A threonine on a short surface loop marks this binding site, with side chains from the starting nanobody gathered around it. Nearby, a group of strands offers greasy side chains mixed with charged ones. The target is a DUF192 domain-containing protein from a Microthrixaceae bacterium, possibly just one domain of it. Nothing here has been measured: every structure and every effect on binding is a model's prediction.

Target: MAWLTRGGEVLASAEVALSRSERRKGLIGRTSLDGVFILEAKSVHTFGVRFPIDVAFCDSTGVVVRIVSMPRNRVCLPVWSAKTAIEAPQGAFHEWSLSEGDQLEIR

Starting nanobody: QVQLAESGGGLVQPGGSLRLSCSASGGTDSIDAMGWYRQAPGKQRELVASITMDGSGKTNYADSVKGRFTISRDNVEKRVYLEMNNLKPEDTAVYYCNARIFLRSYWGQGTQVTVSS

Numbering runs sequentially along each chain, with no antibody scheme. The threonine is the target's Thr61, and the binder's CDR3 reaches from it toward the strand residues Val16, Glu105 and Ile106. Each design edits the incumbent, the best sequence so far.

## Design 1: D32N and R100N

The binder's Asp32, in CDR1, rests on the target's Ser60 and forms a salt bridge with Lys83. Its Arg100, in CDR3, packs on the target's Thr61, hydrogen-bonds to the backbone of Thr61 and Leu104, and pairs with Glu105. Both become asparagine.

Predicted affinity falls, and the model cannot place the binder with confidence. Neutral amides cannot form either salt bridge, a plausible cause, though the edits cannot be judged separately.

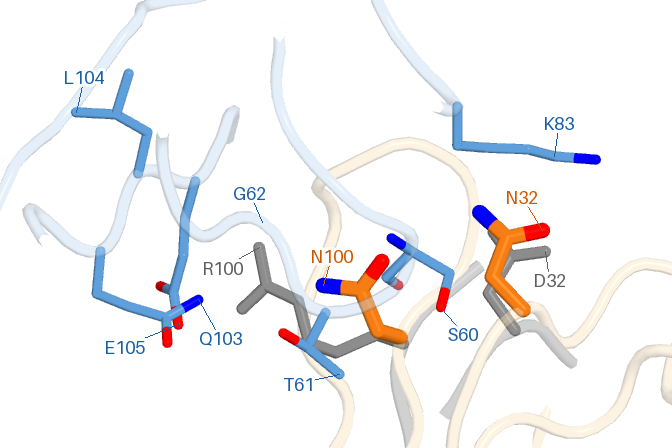
R100N and D32N near the target's Ser60, Thr61, Lys83 and Glu105, with old side chains in gray, new ones in orange and target residues in blue. The close-ups each come from a single predicted structure, whose polar contacts are dashed; some don't hold up in repeat predictions, and the text doesn't count them.

## Design 2: A33T

The binder's Ala33, in CDR1, sets its methyl group against the target's Thr61. With threonine there, predicted affinity is lower and no reliable pose emerges. The spot may be too tight for a branched side chain.

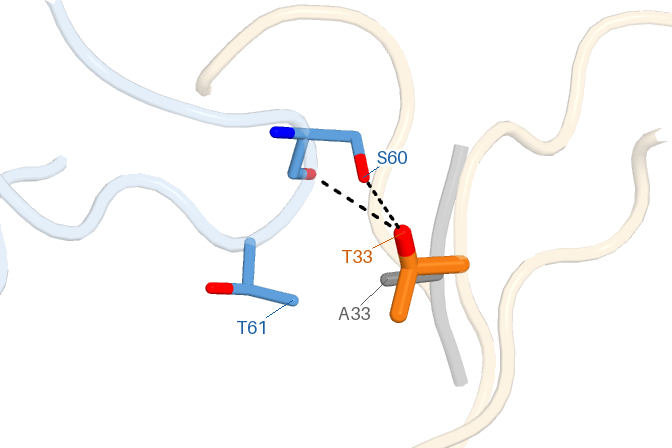
A33T beside the target's Ser60 and Thr61.

## Design 3: T52S and L103Y

The binder's Thr52, in CDR2, only grazes the target's Ser60 and Thr61. Its Leu103, in CDR3, lies against the target's Ile38, Thr84, Ile86, Glu105 and Ile106, and shares a backbone hydrogen bond with Ile106.

Predicted affinity rises, and this becomes the incumbent. The pose shifts, with Tyr103 now on the target's Val16, Leu18 and Ile106, while Ser52 still just brushes the loop. The binder's Asp32 gains a backbone hydrogen bond to Ser60, and its Tyr37 gains a hydrogen bond to Glu105, but Arg100 loses its salt bridge. This comparison alone cannot say which edit helps.

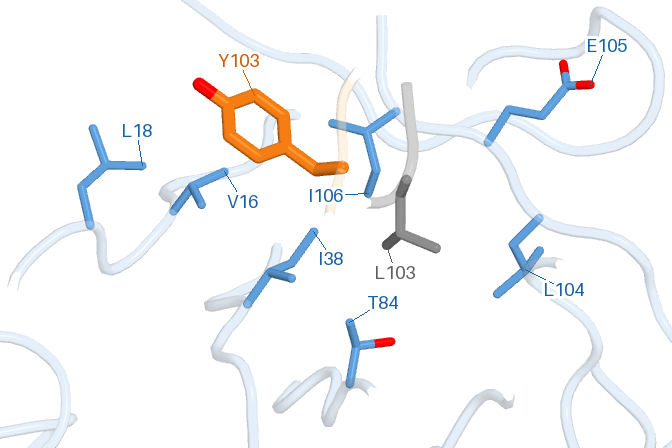
L103Y among the target's Val16, Leu18, Ile38, Thr84 and Ile106.

## Design 4: K58S and F102E

The binder's Lys58, in CDR2, forms a salt bridge with the target's Asp59. Its Phe102, in CDR3, covers the target's Val16, Leu39, Glu40 and Thr84.

Predicted affinity drops sharply, leaving no trustworthy pose. One edit removes a charge pair and the other would put an acid beside Glu40, so either could be responsible.

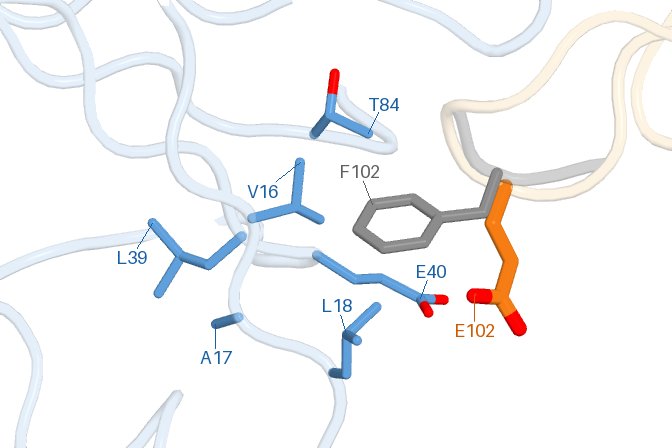
F102E with the target's Val16, Leu39, Glu40 and Thr84.

## Design 5: I51V and K58Y

The binder's Ile51, in CDR2, makes only glancing contact with the target's Thr61, while its Lys58 pairs with Asp59.

By the model, this design is much less likely to bind, and its placement is uncertain. Losing the lysine's charge is a suspect again, but I51V could also unsettle CDR2.

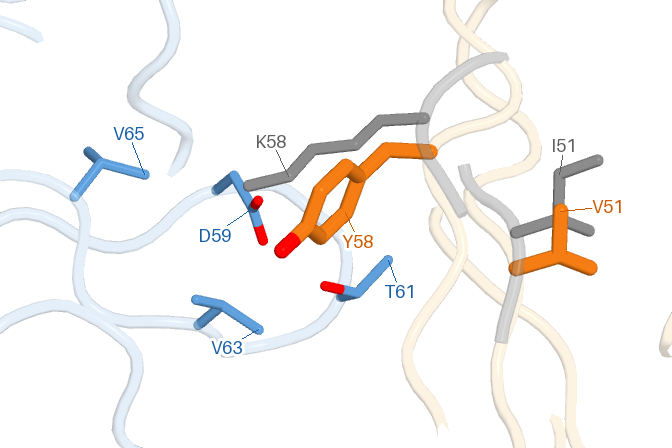
K58Y and I51V near the target's Asp59, Thr61, Val63 and Val65.

## Design 6: S50Y and R100N

The binder's Ser50, in CDR2, sits against the target's Thr61. Its Arg100 also touches Thr61 and hydrogen-bonds to the backbone of Leu104.

Predicted affinity is far lower, with no convincing pose. A tyrosine may crowd Thr61, and asparagine probably cannot reach as far as arginine.

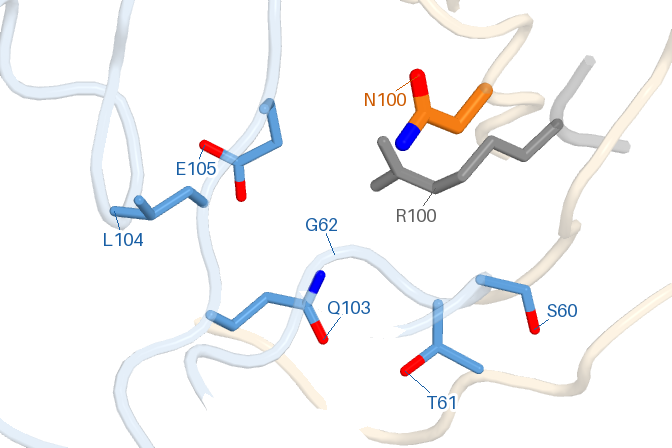
R100N near the target's Thr61, Gln103, Leu104 and Glu105.

## Design 7: S52T

This edit restores the original threonine where the binder's Ser52 skims the target's Ser60 and Thr61, keeping Tyr103.

Predicted affinity decreases steeply, and the model no longer settles on a pose. L103Y without Ser52 therefore does not deliver design 3's gain. Such light contacts do not explain the large effect, though the extra methyl may hinder how CDR2 settles.

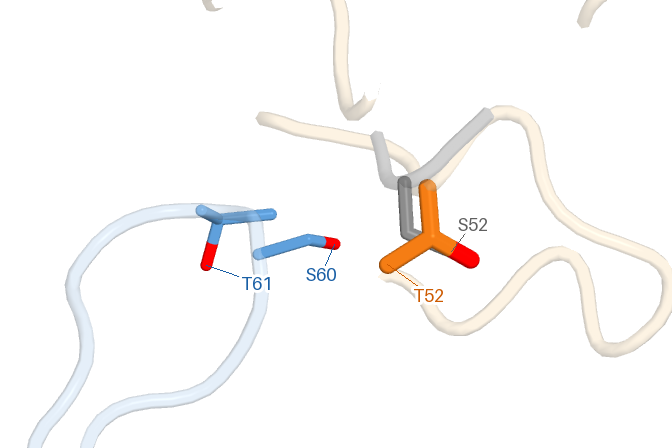
S52T next to the target's Ser60 and Thr61.

## Design 8: A33V

Valine replaces the binder's Ala33, which rests on the target's Thr61. The result is a large fall in predicted affinity and no dependable pose. Valine resembles threonine in shape but has no hydroxyl, which points to bulk as the shared problem.

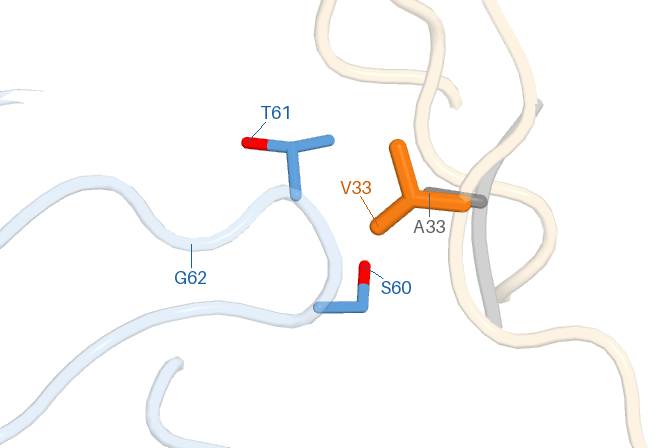
A33V, laid onto the earlier design's pose, with the target's Ser60, Thr61 and Gly62.

## Design 9: A33N

The same binder alanine, against the target's Thr61, now becomes asparagine. Predicted affinity is much lower, and the binding arrangement is unresolved. Polar or greasy, all three larger replacements lose, suggesting little room beyond a methyl.

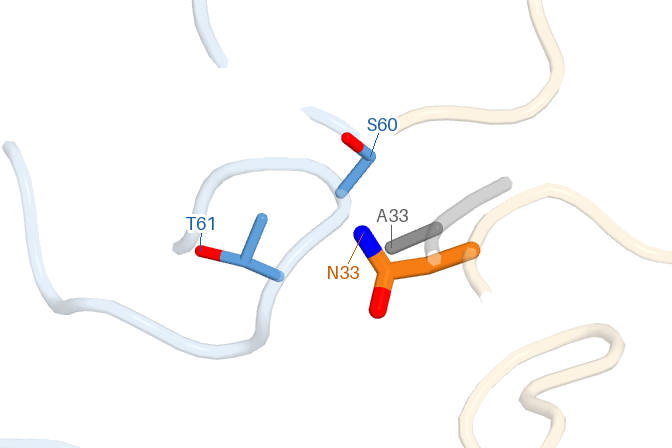
A33N alongside the target's Ser60 and Thr61.

## Design 10: F102L

Leucine takes the place of the binder's Phe102, whose ring lies on the target's Val16, Leu39, Glu40 and Thr84.

Predicted affinity decreases, and the model is unsure of the pose. Being hydrophobic is apparently not enough here. Leucine's branched shape may suit this patch poorly.

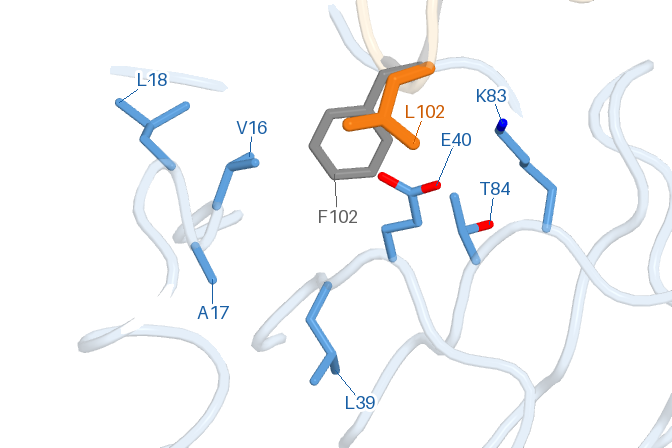
F102L amid the target's Val16, Leu39, Glu40 and Thr84.

## Design 11: S52L

The binder's Ser52, at the fringe of the target's Ser60 and Thr61, becomes leucine. The model finds this design far less likely to bind and gives it no firm pose. As with threonine, a side chain larger than serine seems unwelcome by this loop.

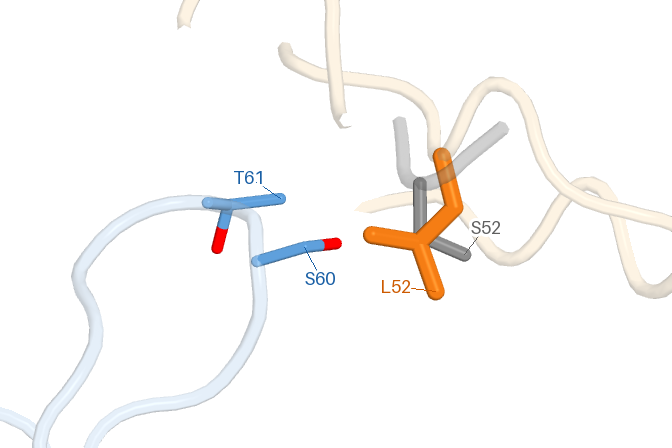
S52L by the target's Ser60 and Thr61.

## Design 12: R100L

The binder's Arg100 leans on the target's Thr61 and donates a hydrogen bond to the backbone of Leu104. With leucine instead, predicted affinity falls a long way and no credible pose remains.

This edit isolates the arginine. The incumbent has no salt bridge here, so the loss probably reflects reach and hydrogen bonding as well as any effect of charge.

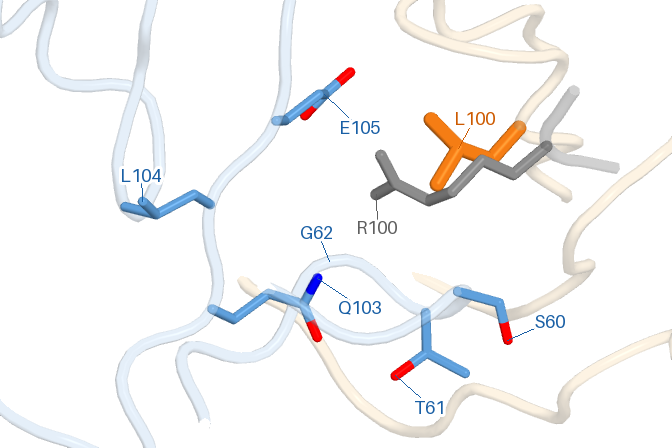
R100L facing the target's Thr61, Gln103, Leu104 and Glu105.

## Design 13: Y103L

The binder's Tyr103 lies across the target's Val16, Leu18 and Ile106. This edit returns it to leucine and keeps Ser52.

Predicted affinity increases, giving a new incumbent. Leu103 again nestles against the target's Ile38, Thr84, Glu105 and Ile106, and recovers its backbone hydrogen bond to Ile106. The binder's Arg100 regains the Glu105 salt bridge, while Tyr37 switches from Glu105 to the target's Gln103. The smaller side chain probably lets CDR3 sit better along the strand. Only T52S now separates this design from the start, so that edit earns the credit.

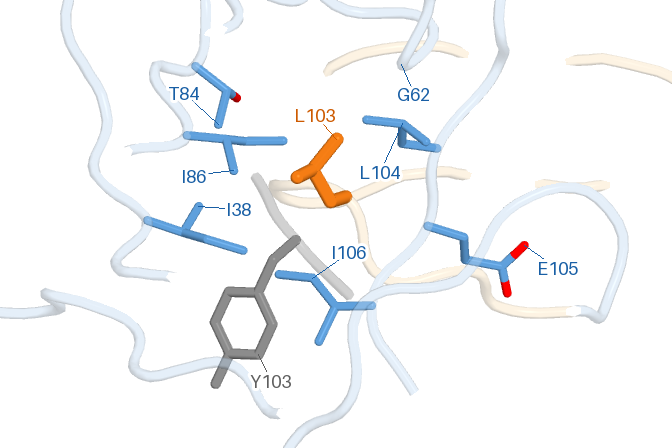
Y103L with the target's Ile38, Thr84, Ile86, Glu105 and Ile106.

## Design 14: R100Y and S105T

The binder's Arg100 now touches the target's Thr61 and Gln103, bonds to the Leu104 backbone and pairs with Glu105. Its Ser105, also in CDR3, hydrogen-bonds to that glutamate.

Predicted affinity is lower. Tyr100 stays on Thr61 and hydrogen-bonds to the target's Gln103, but the salt bridge and backbone bond are gone, as is a bond from the binder's Asn60 to Thr61. Thr105 keeps the serine's hydrogen bond, making R100Y the likelier cause, though it is not tested alone.

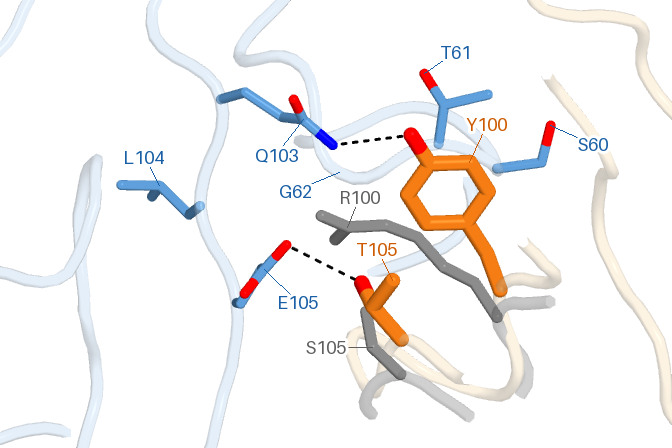
R100Y and S105T near the target's Thr61, Gln103, Leu104 and Glu105.

## Design 15: F102S

Serine replaces the binder's Phe102, which here contacts the target's Val16, Ile38, Leu39, Glu40 and Thr84.

Predicted affinity is essentially unchanged, and the incumbent stays. Ser102 hardly reaches Glu40 and Thr84, but the binder's Leu103 picks up the target's Cys58 and Ile86, which may compensate. The binder's Asp32 also ends up near the like-charged Glu40. The ring is thus dispensable in this setting. The contacts do not explain why leucine fared worse, although that test had Tyr103 next door.

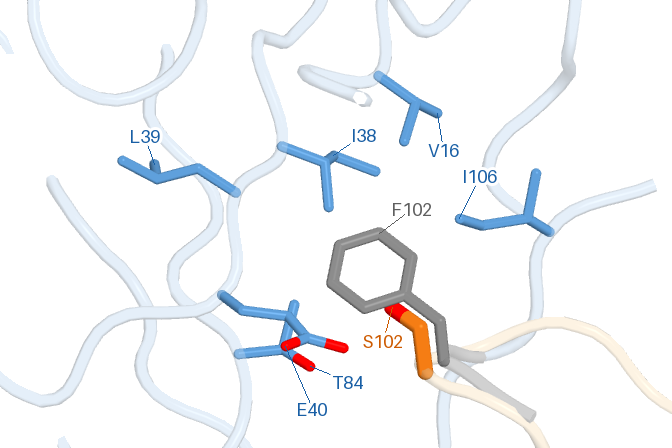
F102S with the target's Val16, Ile38, Leu39, Glu40 and Thr84.

## Design 16: D32R and S52Y

The binder's Asp32 rests on the target's Ser60 and Lys83, with a backbone hydrogen bond to the first and a salt bridge to the second. Its Ser52 lightly touches Ser60 and Thr61.

Predicted affinity decreases greatly, and the model offers no secure placement. Arginine would face a like charge in Lys83, and tyrosine adds bulk where smaller additions have already lost. Either might be enough.

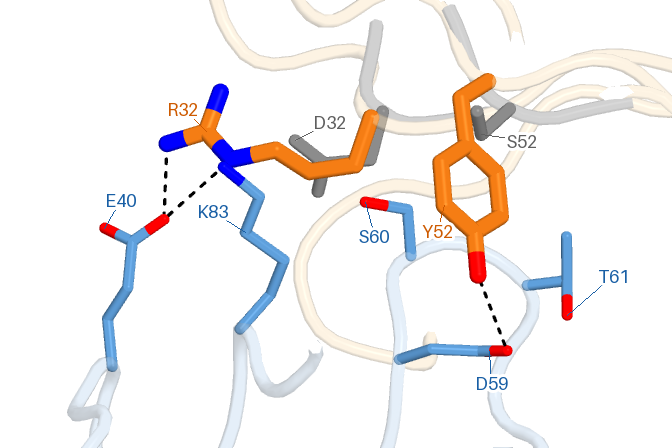
S52Y and D32R around the target's Glu40, Ser60, Thr61 and Lys83.

## Design 17: S50N and L103I

The binder's Ser50 rests on the target's Thr61. Its Leu103 contacts the target's Ile38, Thr84, Glu105 and Ile106, with the backbone hydrogen bond to Ile106.

Predicted affinity rises sharply, and this design takes over as incumbent. Asn50 keeps the Thr61 contact and adds hydrogen bonds to that residue's backbone and to the target's Gln103. Ile103 settles on Val16 and Ile106, without the backbone bond. The binder's Tyr37 moves from Gln103 to Glu105, its Asp54 gains a hydrogen bond to Ser60, and Arg100 stops packing on Thr61 and Gln103. An amide bridging two parts of the site is an appealing explanation, but neither edit is isolated.

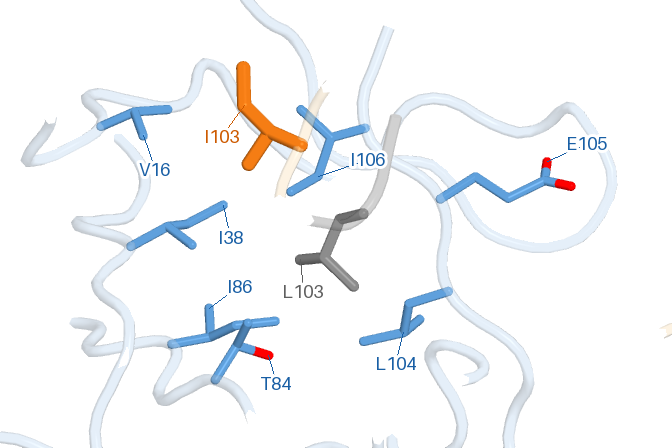
L103I among the target's Val16, Ile38, Thr84, Ile86 and Ile106.

## What this target wants

The best design overall is design 17, carrying S50N, T52S and L103I. Its predicted affinity is far higher than the start's, and the modelled interface is moderately confident.

Final nanobody: QVQLAESGGGLVQPGGSLRLSCSASGGTDSIDAMGWYRQAPGKQRELVANISMDGSGKTNYADSVKGRFTISRDNVEKRVYLEMNNLKPEDTAVYYCNARIFIRSYWGQGTQVTVSS

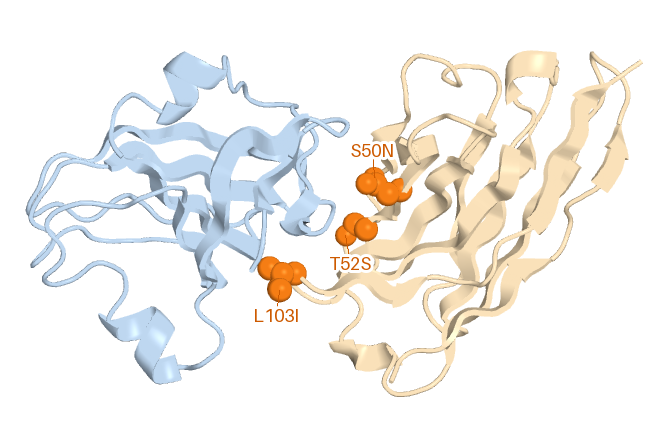
The whole final complex, with the target in pale blue, the binder in pale orange and the side chains that differ from the start as orange spheres.

Around the target's Ser60 and Thr61, the predictions favor compact side chains and hydrogen bonds. Keep alanine at binder position 33 and serine at 52, which bonds to Ser60 in the final model. Avoid anything larger at either. Asparagine at 50 reaches both Thr61 and Gln103, though its benefit is seen only together with L103I.

The predictions also favor arginine at binder position 100, which ends up bonded to the Thr61 backbone. Every design that replaces it loses ground. The binder's Asp32 and Lys58 match the target's Lys83 and Asp59 and look worth keeping, although each is only changed alongside another edit.

On the strands, the model prefers a branched aliphatic side chain at binder position 103 against the target's Ile106: leucine beats tyrosine, and isoleucine features in the best design. Phenylalanine at 102 covers the patch around Val16 and Leu39, yet serine does about as well in its one test. Leucine is disfavored there, and an acid beside the target's Glu40 is probably best avoided.